# Design review: an antibody Fv against receptor-type tyrosine-protein phosphatase beta

The target is a fibronectin type-III domain of human receptor-type tyrosine-protein phosphatase beta: PEPVKDLTLRNRSTEDLHVTWSGANGDVDQYEIQLLFNDMKVFPPFHLVNTATEYRFTSLTPGRQYKILVLTISGDVQQSAFIEGFTV

The starting Fv is: VH: QVQLQQWGAGLLKPSETLSLTCAVYGGSVRLYYWSWIRQPPGKGLEWIGEIYNSRKANYNPSLKSRVTMSVDTSKNQFSLKVSSVTAADTAVYFCARLNYYRAALDVWGKGTTVTVSS VL: QSVLTQPPSASGTPGQRVSISCSGSSSNIEISPVWWYQQLPGTAPKLLIFGNKQRPSGVPDRFSGSKSGTSASLAISGLRSEDEADYYCAAWEMRSESIVFGTGTKVTVL

The two are predicted to dock like this:
């Protein structure tokens, strides 16, 4: 699989981050979403259906820089895209 | 309207393997991460681990060497095994659903009491 | 050994306000959303608060949550006899990649 395209931070607030993306090329079974702080996951990773193009994180800590990973999964193979976002 | 029903053997001898099953009604086992949590008599809650489909599992580090979880999509069920039990494993065991939007365990089974004899 | 610390008990008379603290660290409560459970005697825990302060449908607004730094708090206003239960906080611990629960608080209505 290939990484998602156009991973973009659309909106942010003191506690929210909203990201969007275009679907990845090739066969995609699902996406896995991770939110990281200092390279550690800050809640359990989770999966979205292969038609998903967005996610809104809520209840985040203000004034923090997060890394958002969107993993494209096809069978046992995966690719990732990431973007950084910070809460105000 | 998701509901969880759980069952398994309630009385074990030391060194046996604990085996519990949780059935999902009103939803699909494929859509969520599923957890097991235990509570020794008169004590607090301890998260055992979680599983998404039969391929992605994450276990409490203190229990990881003895715990295996699985998902049976044909029966819409998920299961817990804990090997080499001792009296310290005596507890009520709960299955629960992890809700992504709430980042919380939001639906719980009623619990299964497991006693490990001395 | 990440453990969220709660007082072992709290009490009040009907109509009063009771608060329960939950102390954690920079690797759990400070960075991750906190949720709370009510456990009535002989039953499974019930989700009471998620996302630090949000209530699921069906939970009365006299239950409220807050978070500051490495600590969180659950408040019960207008205390009623049916609120007599054990209460647990919970959060994700990023160092161990696991869910951690608080030590639990028994609320007694006098």
């Amino acid at each position: 699989p290939e990484p998602v395209k156009d991973l973009t931070l659309r909106n942010r607030s003191t506690e929210d981050l909203h990201v969007t993306w275009s679907g990845a090329n090739g066969d995609v079974d699902q996406y896995e979403i991770q939110l990281l702080f200092n390279d550690m996951k800050v809640f359990p990773p989770f999966h979205l259906v292969n038609t998903a193009t967005e996610y809104r994180f809520t209840s985040l800590t203000p004034g923090r820089q997060y890394k958002i990973l969107v993993l494209t999964i096809s069978g046992d193979v995966q690719q990732s895209a990431f973007i950084e976002g910070f809460t105000v | 309207q998701v509901q969880l029903q759980q069952w398994g053997a309630g009385l074990l001898k030391p060194s046996e393997t604990l085996s519990l099953t949780c059935a999902v009604y009103g939803g699909s086992v494929r859509l969520y991460y599923w957890s097991w949590i235990r509570q020794p008599p008169g004590k607090g809650l301890e998260w055992i681990g979680e599983i998404y489909n039969s391929r992605k599992a994450n276990y409490n580090p203190s229990l990881k060497s003895r715990v295996t979880m699985s998902v049976d999509t044909s029966k819409n069920q998920f299961s817990l095994k804990v090997s080499s039990v001792t009296a310290a494993d005596t507890a009520v065991y709960f299955c629960a659903r992890l809700n992504y939007y709430r980042a919380a365990l939001d639906v719980w089974g009623k619990g299964t009491t497991v006693t490990v004899s001395s | 050994q990440s453990v969220l610390t709660q007082p072992p008990s709290a009490s009040g008379t009907p109509g009063q306000r009771v608060s329960i603290s939950c102390s954690g660290s920079s690797s759990n409560i400070e960075i991750s959303p906190v949720w709370w459970y009510q456990q009535l005697p002989g039953t499974a825990p019930k989700l009471l608060i998620f996302g630090n302060k949000q209530r699921p449908s069906g939970v009365p607004d006299r239950f409220s949550g807050s978070k500051s730094g490495t600590s969180a708090s659950l408040a019960i206003s207008g205390l009623r006899s049916e609120d007599e239960a054990d209460y647990y906080c919970a959060a994700w611990e990023m160092r161990s990649e696991s869910i951690v629960f608080g030590t639990g608080t028994k609320v007694t209505v006098l």

The site centers on a largely hydrophobic target stretch, Val42 to Phe46, with Phe37 and Met40 alongside. Around it, the light chain meets target Lys41, Ser59, Thr61 and Arg64, while the heavy chain reaches target Gln30, Glu32 and His47. Numbering is sequential along each chain.

All structures here are models, and every effect on binding is computed rather than measured. Each mutant is compared with the parent sequence, the best design up to that point.

## Mutant 1

Light-chain Met94 to Ile alters a CDR-L3 residue lying against target Phe37, Met40 and Val42. The substitution is predicted to be harmless but offers no advantage, so it is not kept. Ile trades target Phe37 for Lys41 while holding Met40 and Val42, which may be roughly an even exchange.

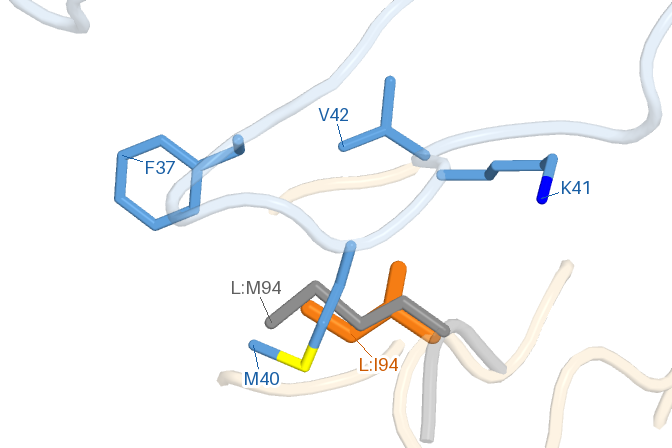
Light-chain Met94 to Ile, with the old side chain gray, the new one orange, and target Phe37, Met40, Lys41 and Val42 blue. Throughout, dashed lines are the polar contacts of just the one model drawn; only those that persist from model to model count as bonds in the text.

## Mutant 2

Heavy-chain Tyr100 to His accompanies light-chain Gly51 to Gln, Gln54 to Glu and Met94 to Arg. The tyrosine touches target Phe46, the glycine backbone and glutamine hydrogen-bond to target Ser59, and the methionine covers target Phe37, Met40 and Val42.

The set is predicted to impair binding and is dropped. His moves to target His47 and the new Gln bonds to target Thr58, but Glu finds no lasting partner and Arg retains only target Met40. Placing a charge on a hydrophobic patch may contribute, though no substitution is isolated.

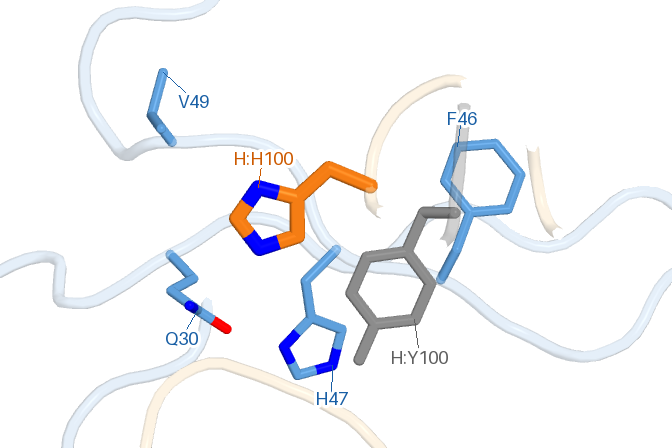
Heavy-chain Tyr100 to His near target Gln30, Phe46, His47 and Val49, with the old binder overlaid on the new pose.

## Mutant 3

Heavy-chain Lys56 to Phe replaces a salt-bridge partner of target Glu32. With it come light-chain Pro33 to Thr, against target Ser59, and light-chain Arg95 to Leu, at the fringe of target Met40.

Predicted binding hardly moves, and the parent sequence stays. Phe meets target Ile73, Thr adds target Phe43 and Leu settles on target Met40, so new packing may offset the lost salt bridge.

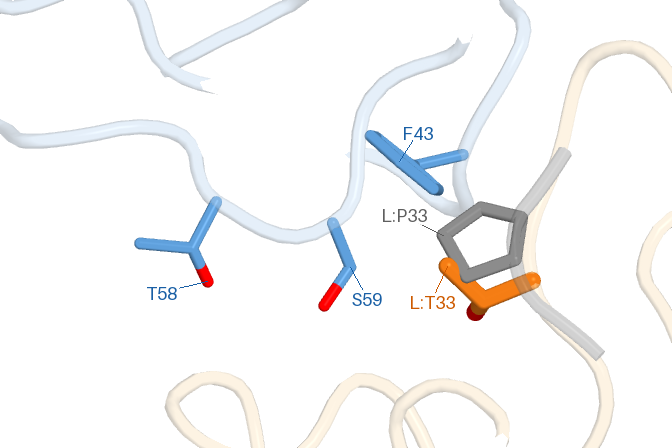
Light-chain Pro33 to Thr beside target Phe43, Thr58 and Ser59.

## Mutant 4

Heavy-chain Lys56 to Ser, heavy-chain Leu98 to Ala and light-chain Pro33 to Tyr change residues that contact target Glu32, Pro44 and Ser59, respectively.

This combination is predicted to be harmful and is set aside. Tyr adds contact with target Phe43 and a bond to the Thr58 backbone, but both shortened side chains disengage, and light-chain Glu30 loses its salt bridge to target Arg64. These losses probably outweigh the gains.

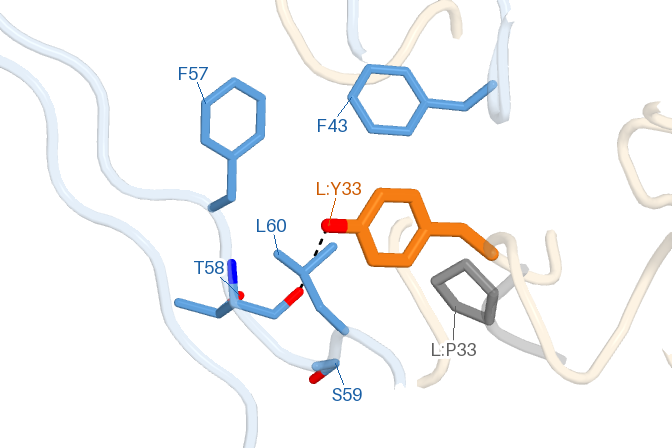
Light-chain Pro33 to Tyr with target Phe43 and Phe57 through Leu60.

## Mutant 5

Heavy-chain Asn99 to Val joins light-chain Ile31 to Phe and Met94 to Ile. The asparagine has no stable target contact. Light-chain Ile31 nestles among target Phe37, Val42, Arg64 and Tyr66, sharing Phe37 and Val42 with the methionine.

The mutant is predicted to impair binding severely and is discarded. The new Phe sits on target Thr61 and Arg64, away from the hydrophobic patch, and the Arg64 salt bridge disappears. Since light-chain Ile94 alone is tolerated, a poorly fitting ring is a plausible cause, although heavy-chain Val99 could contribute.

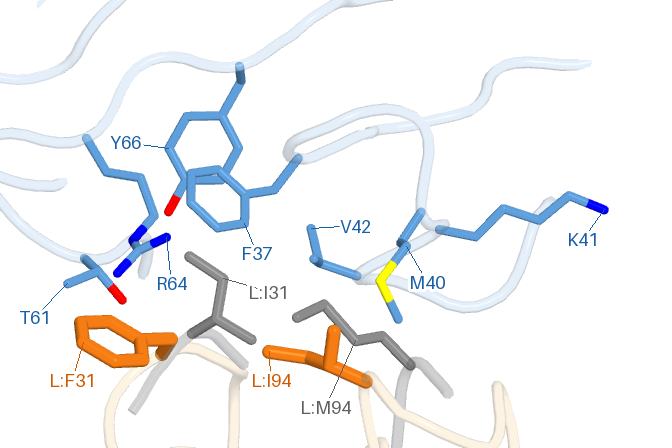
Light-chain Ile31 to Phe and Met94 to Ile around target Phe37, Met40, Val42, Thr61, Arg64 and Tyr66.

## Mutant 6

Heavy-chain Tyr100 to Trp comes with light-chain Ile31 to Val, Trp92 to Tyr and Met94 to Val. The original tyrosine touches target Phe46, and the isoleucine and methionine share target Phe37 and Val42. Light-chain Trp92 covers target Val42 to Pro44 and bonds to the Lys41 backbone.

Together they are predicted to be very harmful, and none is kept. Heavy-chain Trp100 broadens its contacts, but light-chain Val31 no longer reaches target Arg64 or Tyr66, and light-chain Tyr92 lacks the backbone bond. Heavy-chain Lys56 also approaches target Lys41. Thinner light-chain packing and charge repulsion may both matter.

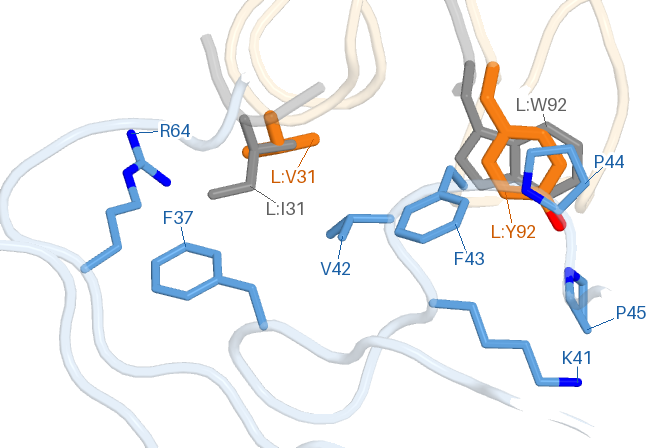
Light-chain Trp92 to Tyr and Ile31 to Val near target Phe37, Lys41 through Pro45, and Arg64.

## Mutant 7

Light-chain Asn52 to Thr changes a CDR-L2 residue that only grazes target Ser59. It is predicted to be harmless, without a gain worth keeping. Thr is just as peripheral, which likely explains the indifference.

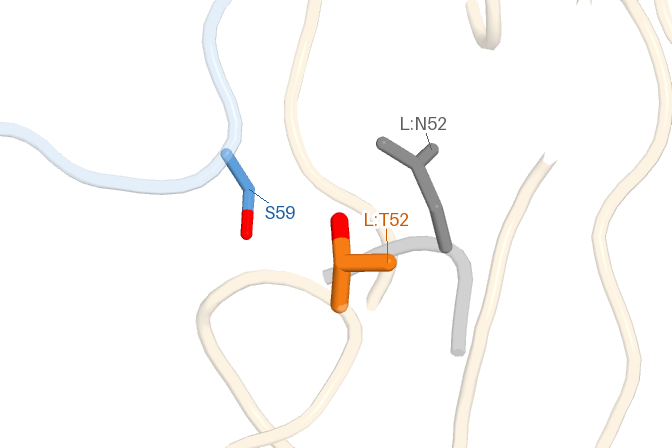
Light-chain Asn52 to Thr beside target Ser59.

## Mutant 8

Light-chain Glu97 to Asp shortens the CDR-L3 acid paired with target Lys41. The predicted effect is neutral, so Glu stays. Asp forms the same salt bridge, suggesting that the flexible lysine accommodates either length.

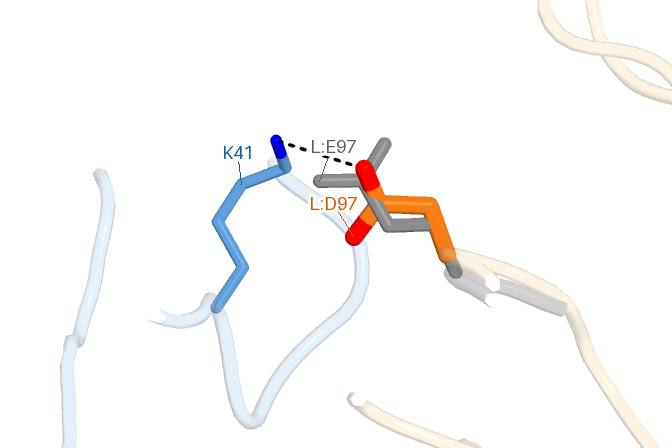
Light-chain Glu97 to Asp beside target Lys41.

## Mutant 9

Light-chain Trp92 to Val removes the large ring that covers target Val42, Phe43 and Pro44 and bonds to the Lys41 backbone.

The substitution is predicted to improve binding and enters the parent sequence. Val keeps the same packing partners without the bond. Light-chain Glu97 now bonds to that backbone, and heavy-chain Ala103 reaches target Pro44, although light-chain Ser32 loses its bond to target Val42. The smaller residue may let neighboring loops settle differently.

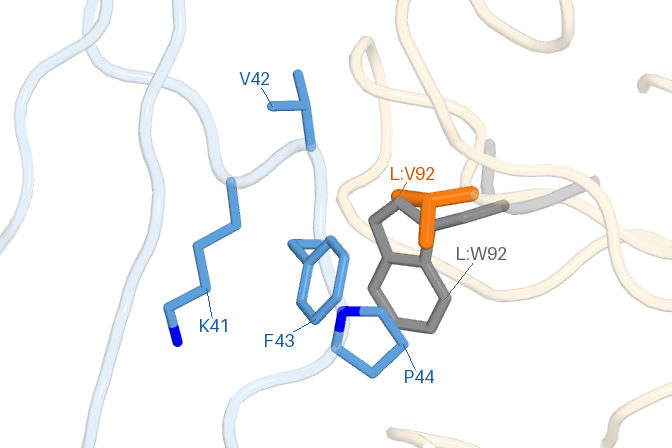
Light-chain Trp92 to Val against target Lys41 through Pro44.

## Mutant 10

Heavy-chain Tyr52 to Ser removes a ring that bonds to target Gln30 and touches His47 and Ile73. Light-chain Pro33 to Ile and Gly51 to Thr alter residues now contacting target Phe43 and Ser59, respectively.

The trio is predicted to be harmless, and the parent sequence stands. Both light-chain contacts persist, the new Ser bonds to target His47, and heavy-chain Ser54 takes over target Gln30, apparently compensating for the ring.

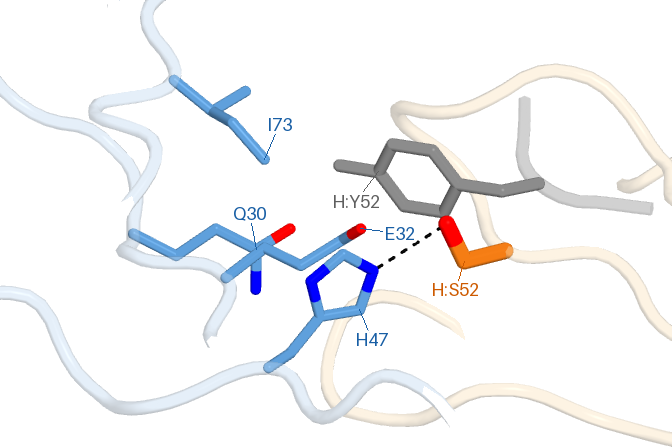
Heavy-chain Tyr52 to Ser among target Gln30, Glu32, His47 and Ile73.

## Mutant 11

Light-chain Ile31 to Leu moves a branch point in the CDR-L1 side chain set among target Phe37, Val42, Arg64 and Tyr66. This is predicted to impair binding, so Ile remains. Leu holds target Phe37 and Arg64 but loses Val42 and Tyr66. With size and hydrophobicity nearly unchanged, shape is the likely reason.

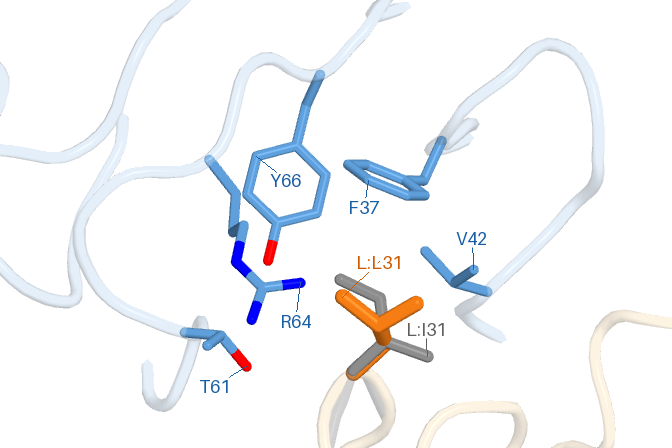
Light-chain Ile31 to Leu among target Phe37, Val42, Thr61, Arg64 and Tyr66.

## Mutant 12

Heavy-chain Tyr32 to His, Asn99 to Val and Tyr101 to Met affect residues that merely brush target His47, Phe46 and Tyr55, respectively. Light-chain Glu30 to Asp shortens a residue that pairs with target Arg64 and makes a backbone bond to Thr61.

Binding is predicted to stay about level, and nothing carries forward. Asp preserves both interactions, while the heavy-chain positions seem to have little to lose. Tolerance of heavy-chain Val99 here also points toward light-chain Phe31 as the problem in mutant 5.

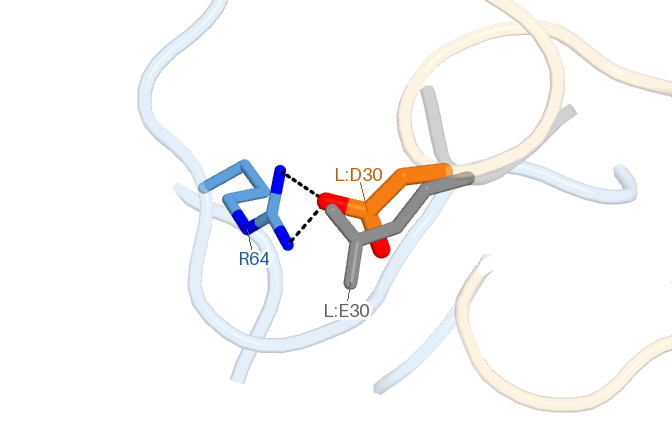
Light-chain Glu30 to Asp beside target Arg64.

## Mutant 13

Heavy-chain Ser54 to Gln lengthens a CDR-H2 residue in faint contact with target Asp76. It is predicted to be harmless but is not adopted. Gln finds no stable partner, and target Glu32 switches its salt bridge from heavy-chain Arg55 to heavy-chain Lys56, probably an even trade.

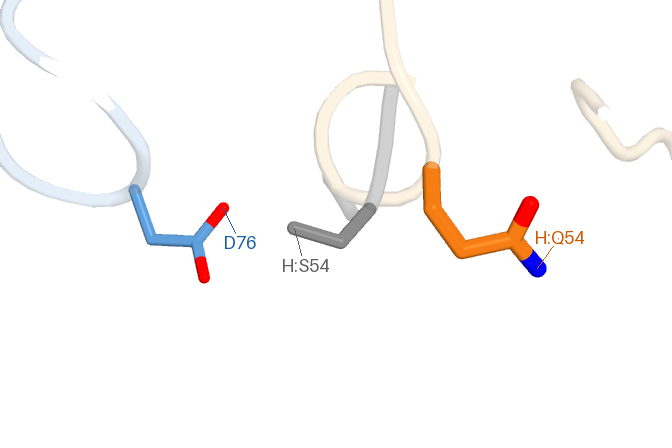
Heavy-chain Ser54 to Gln near target Asp76.

## Mutant 14

Heavy-chain Tyr33 to Leu and Ala103 to Pro accompany light-chain Val92 to Trp, a reversion, and Arg95 to Ser. The tyrosine bonds to target Glu32 and touches Pro45 and His47, while the alanine meets target Phe43 and Pro44. The valine covers target Val42 to Pro44, and the arginine skims target Met40.

The combination is predicted to be helpful and becomes the parent sequence. Leu retains target Pro45 and His47, Pro and heavy-chain Leu98 engage target Phe46, and Trp regains its bond to the target Lys41 backbone. Ser stays marginal. Since Val outperforms Trp in mutant 9, the gain may come from heavy-chain packing or from Trp suiting its new surroundings; these cannot be separated.

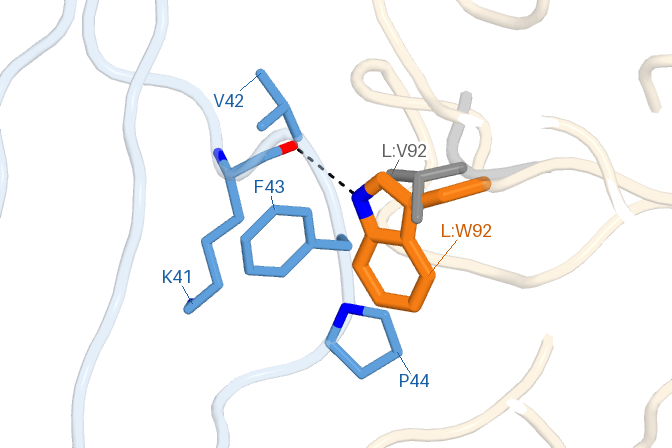
Light-chain Val92 to Trp against target Lys41 through Pro44.

## Mutant 15

Heavy-chain Lys56 to Tyr and Tyr100 to His join light-chain Gln54 to Lys. The old lysine now lacks a stable partner, and the glutamine bonds to target Ser59. Heavy-chain Tyr100 lies on target Phe46 and His47, bonding to His47 and, through its backbone, Tyr55.

The set is predicted to improve binding slightly and is kept. The new Tyr rests on target Pro45, and the new Lys bonds to target Thr58. His keeps target Phe46 and Tyr55 and bonds to the His47 backbone. Aromatic packing against proline may help, but no single substitution can be credited, and the same His also appears in the unfavorable mutant 2.

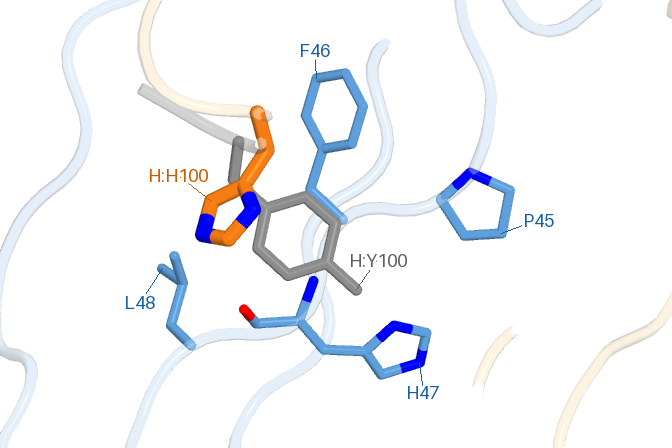
Heavy-chain Tyr100 to His beside target Pro45 through Leu48.

## The resulting design

Mutant 15 is the best overall, with a confidently modeled interface and far better predicted binding than the start: VH: QVQLQQWGAGLLKPSETLSLTCAVYGGSVRLYLWSWIRQPPGKGLEWIGEIYNSRYANYNPSLKSRVTMSVDTSKNQFSLKVSSVTAADTAVYFCARLNHYRPALDVWGKGTTVTVSS VL: QSVLTQPPSASGTPGQRVSISCSGSSSNIEISPVWWYQQLPGTAPKLLIFGNKKRPSGVPDRFSGSKSGTSASLAISGLRSEDEADYYCAAWEMSSESIVFGTGTKVTVL

It carries heavy-chain Leu33, Tyr56, His100 and Pro103, plus light-chain Lys54 and Ser95.

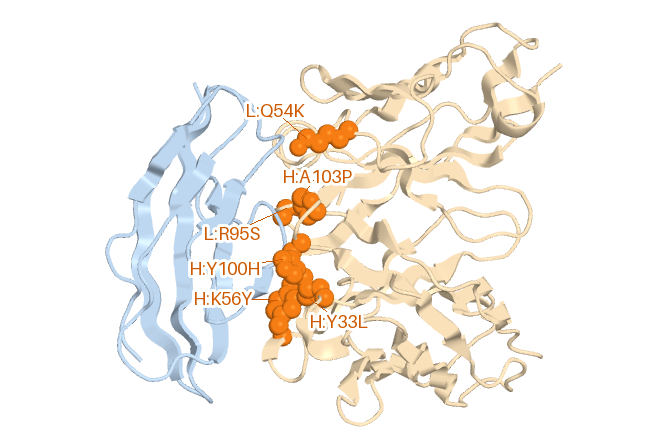
The final complex, with the target pale blue, the binder pale orange and side chains that differ from the start as orange spheres.

## What this target wants

The predictions favor close nonpolar coverage of target Val42 to Phe46. Heavy-chain Leu33, Tyr56, His100 and Pro103 supply it as a group, alongside light-chain position 92, where Trp or Val can serve depending on context. The clearest shape preference is for light-chain Ile31 against target Phe37, Arg64 and Tyr66, supported by Met or Ile at light-chain position 94.

At the polar rim, favored models keep acids at light-chain positions 30 and 97, facing target Arg64 and Lys41; either Glu or Asp fits. Contacts from CDR-H2 to target Gln30 and Glu32 appear more interchangeable.

The predictions argue chiefly against replacing light-chain Ile31, even with Leu. Less certainly, because the evidence comes from combinations, they discourage a charge at light-chain position 94, trimming heavy-chain Leu98 to Ala, and disrupting the salt bridge to target Arg64.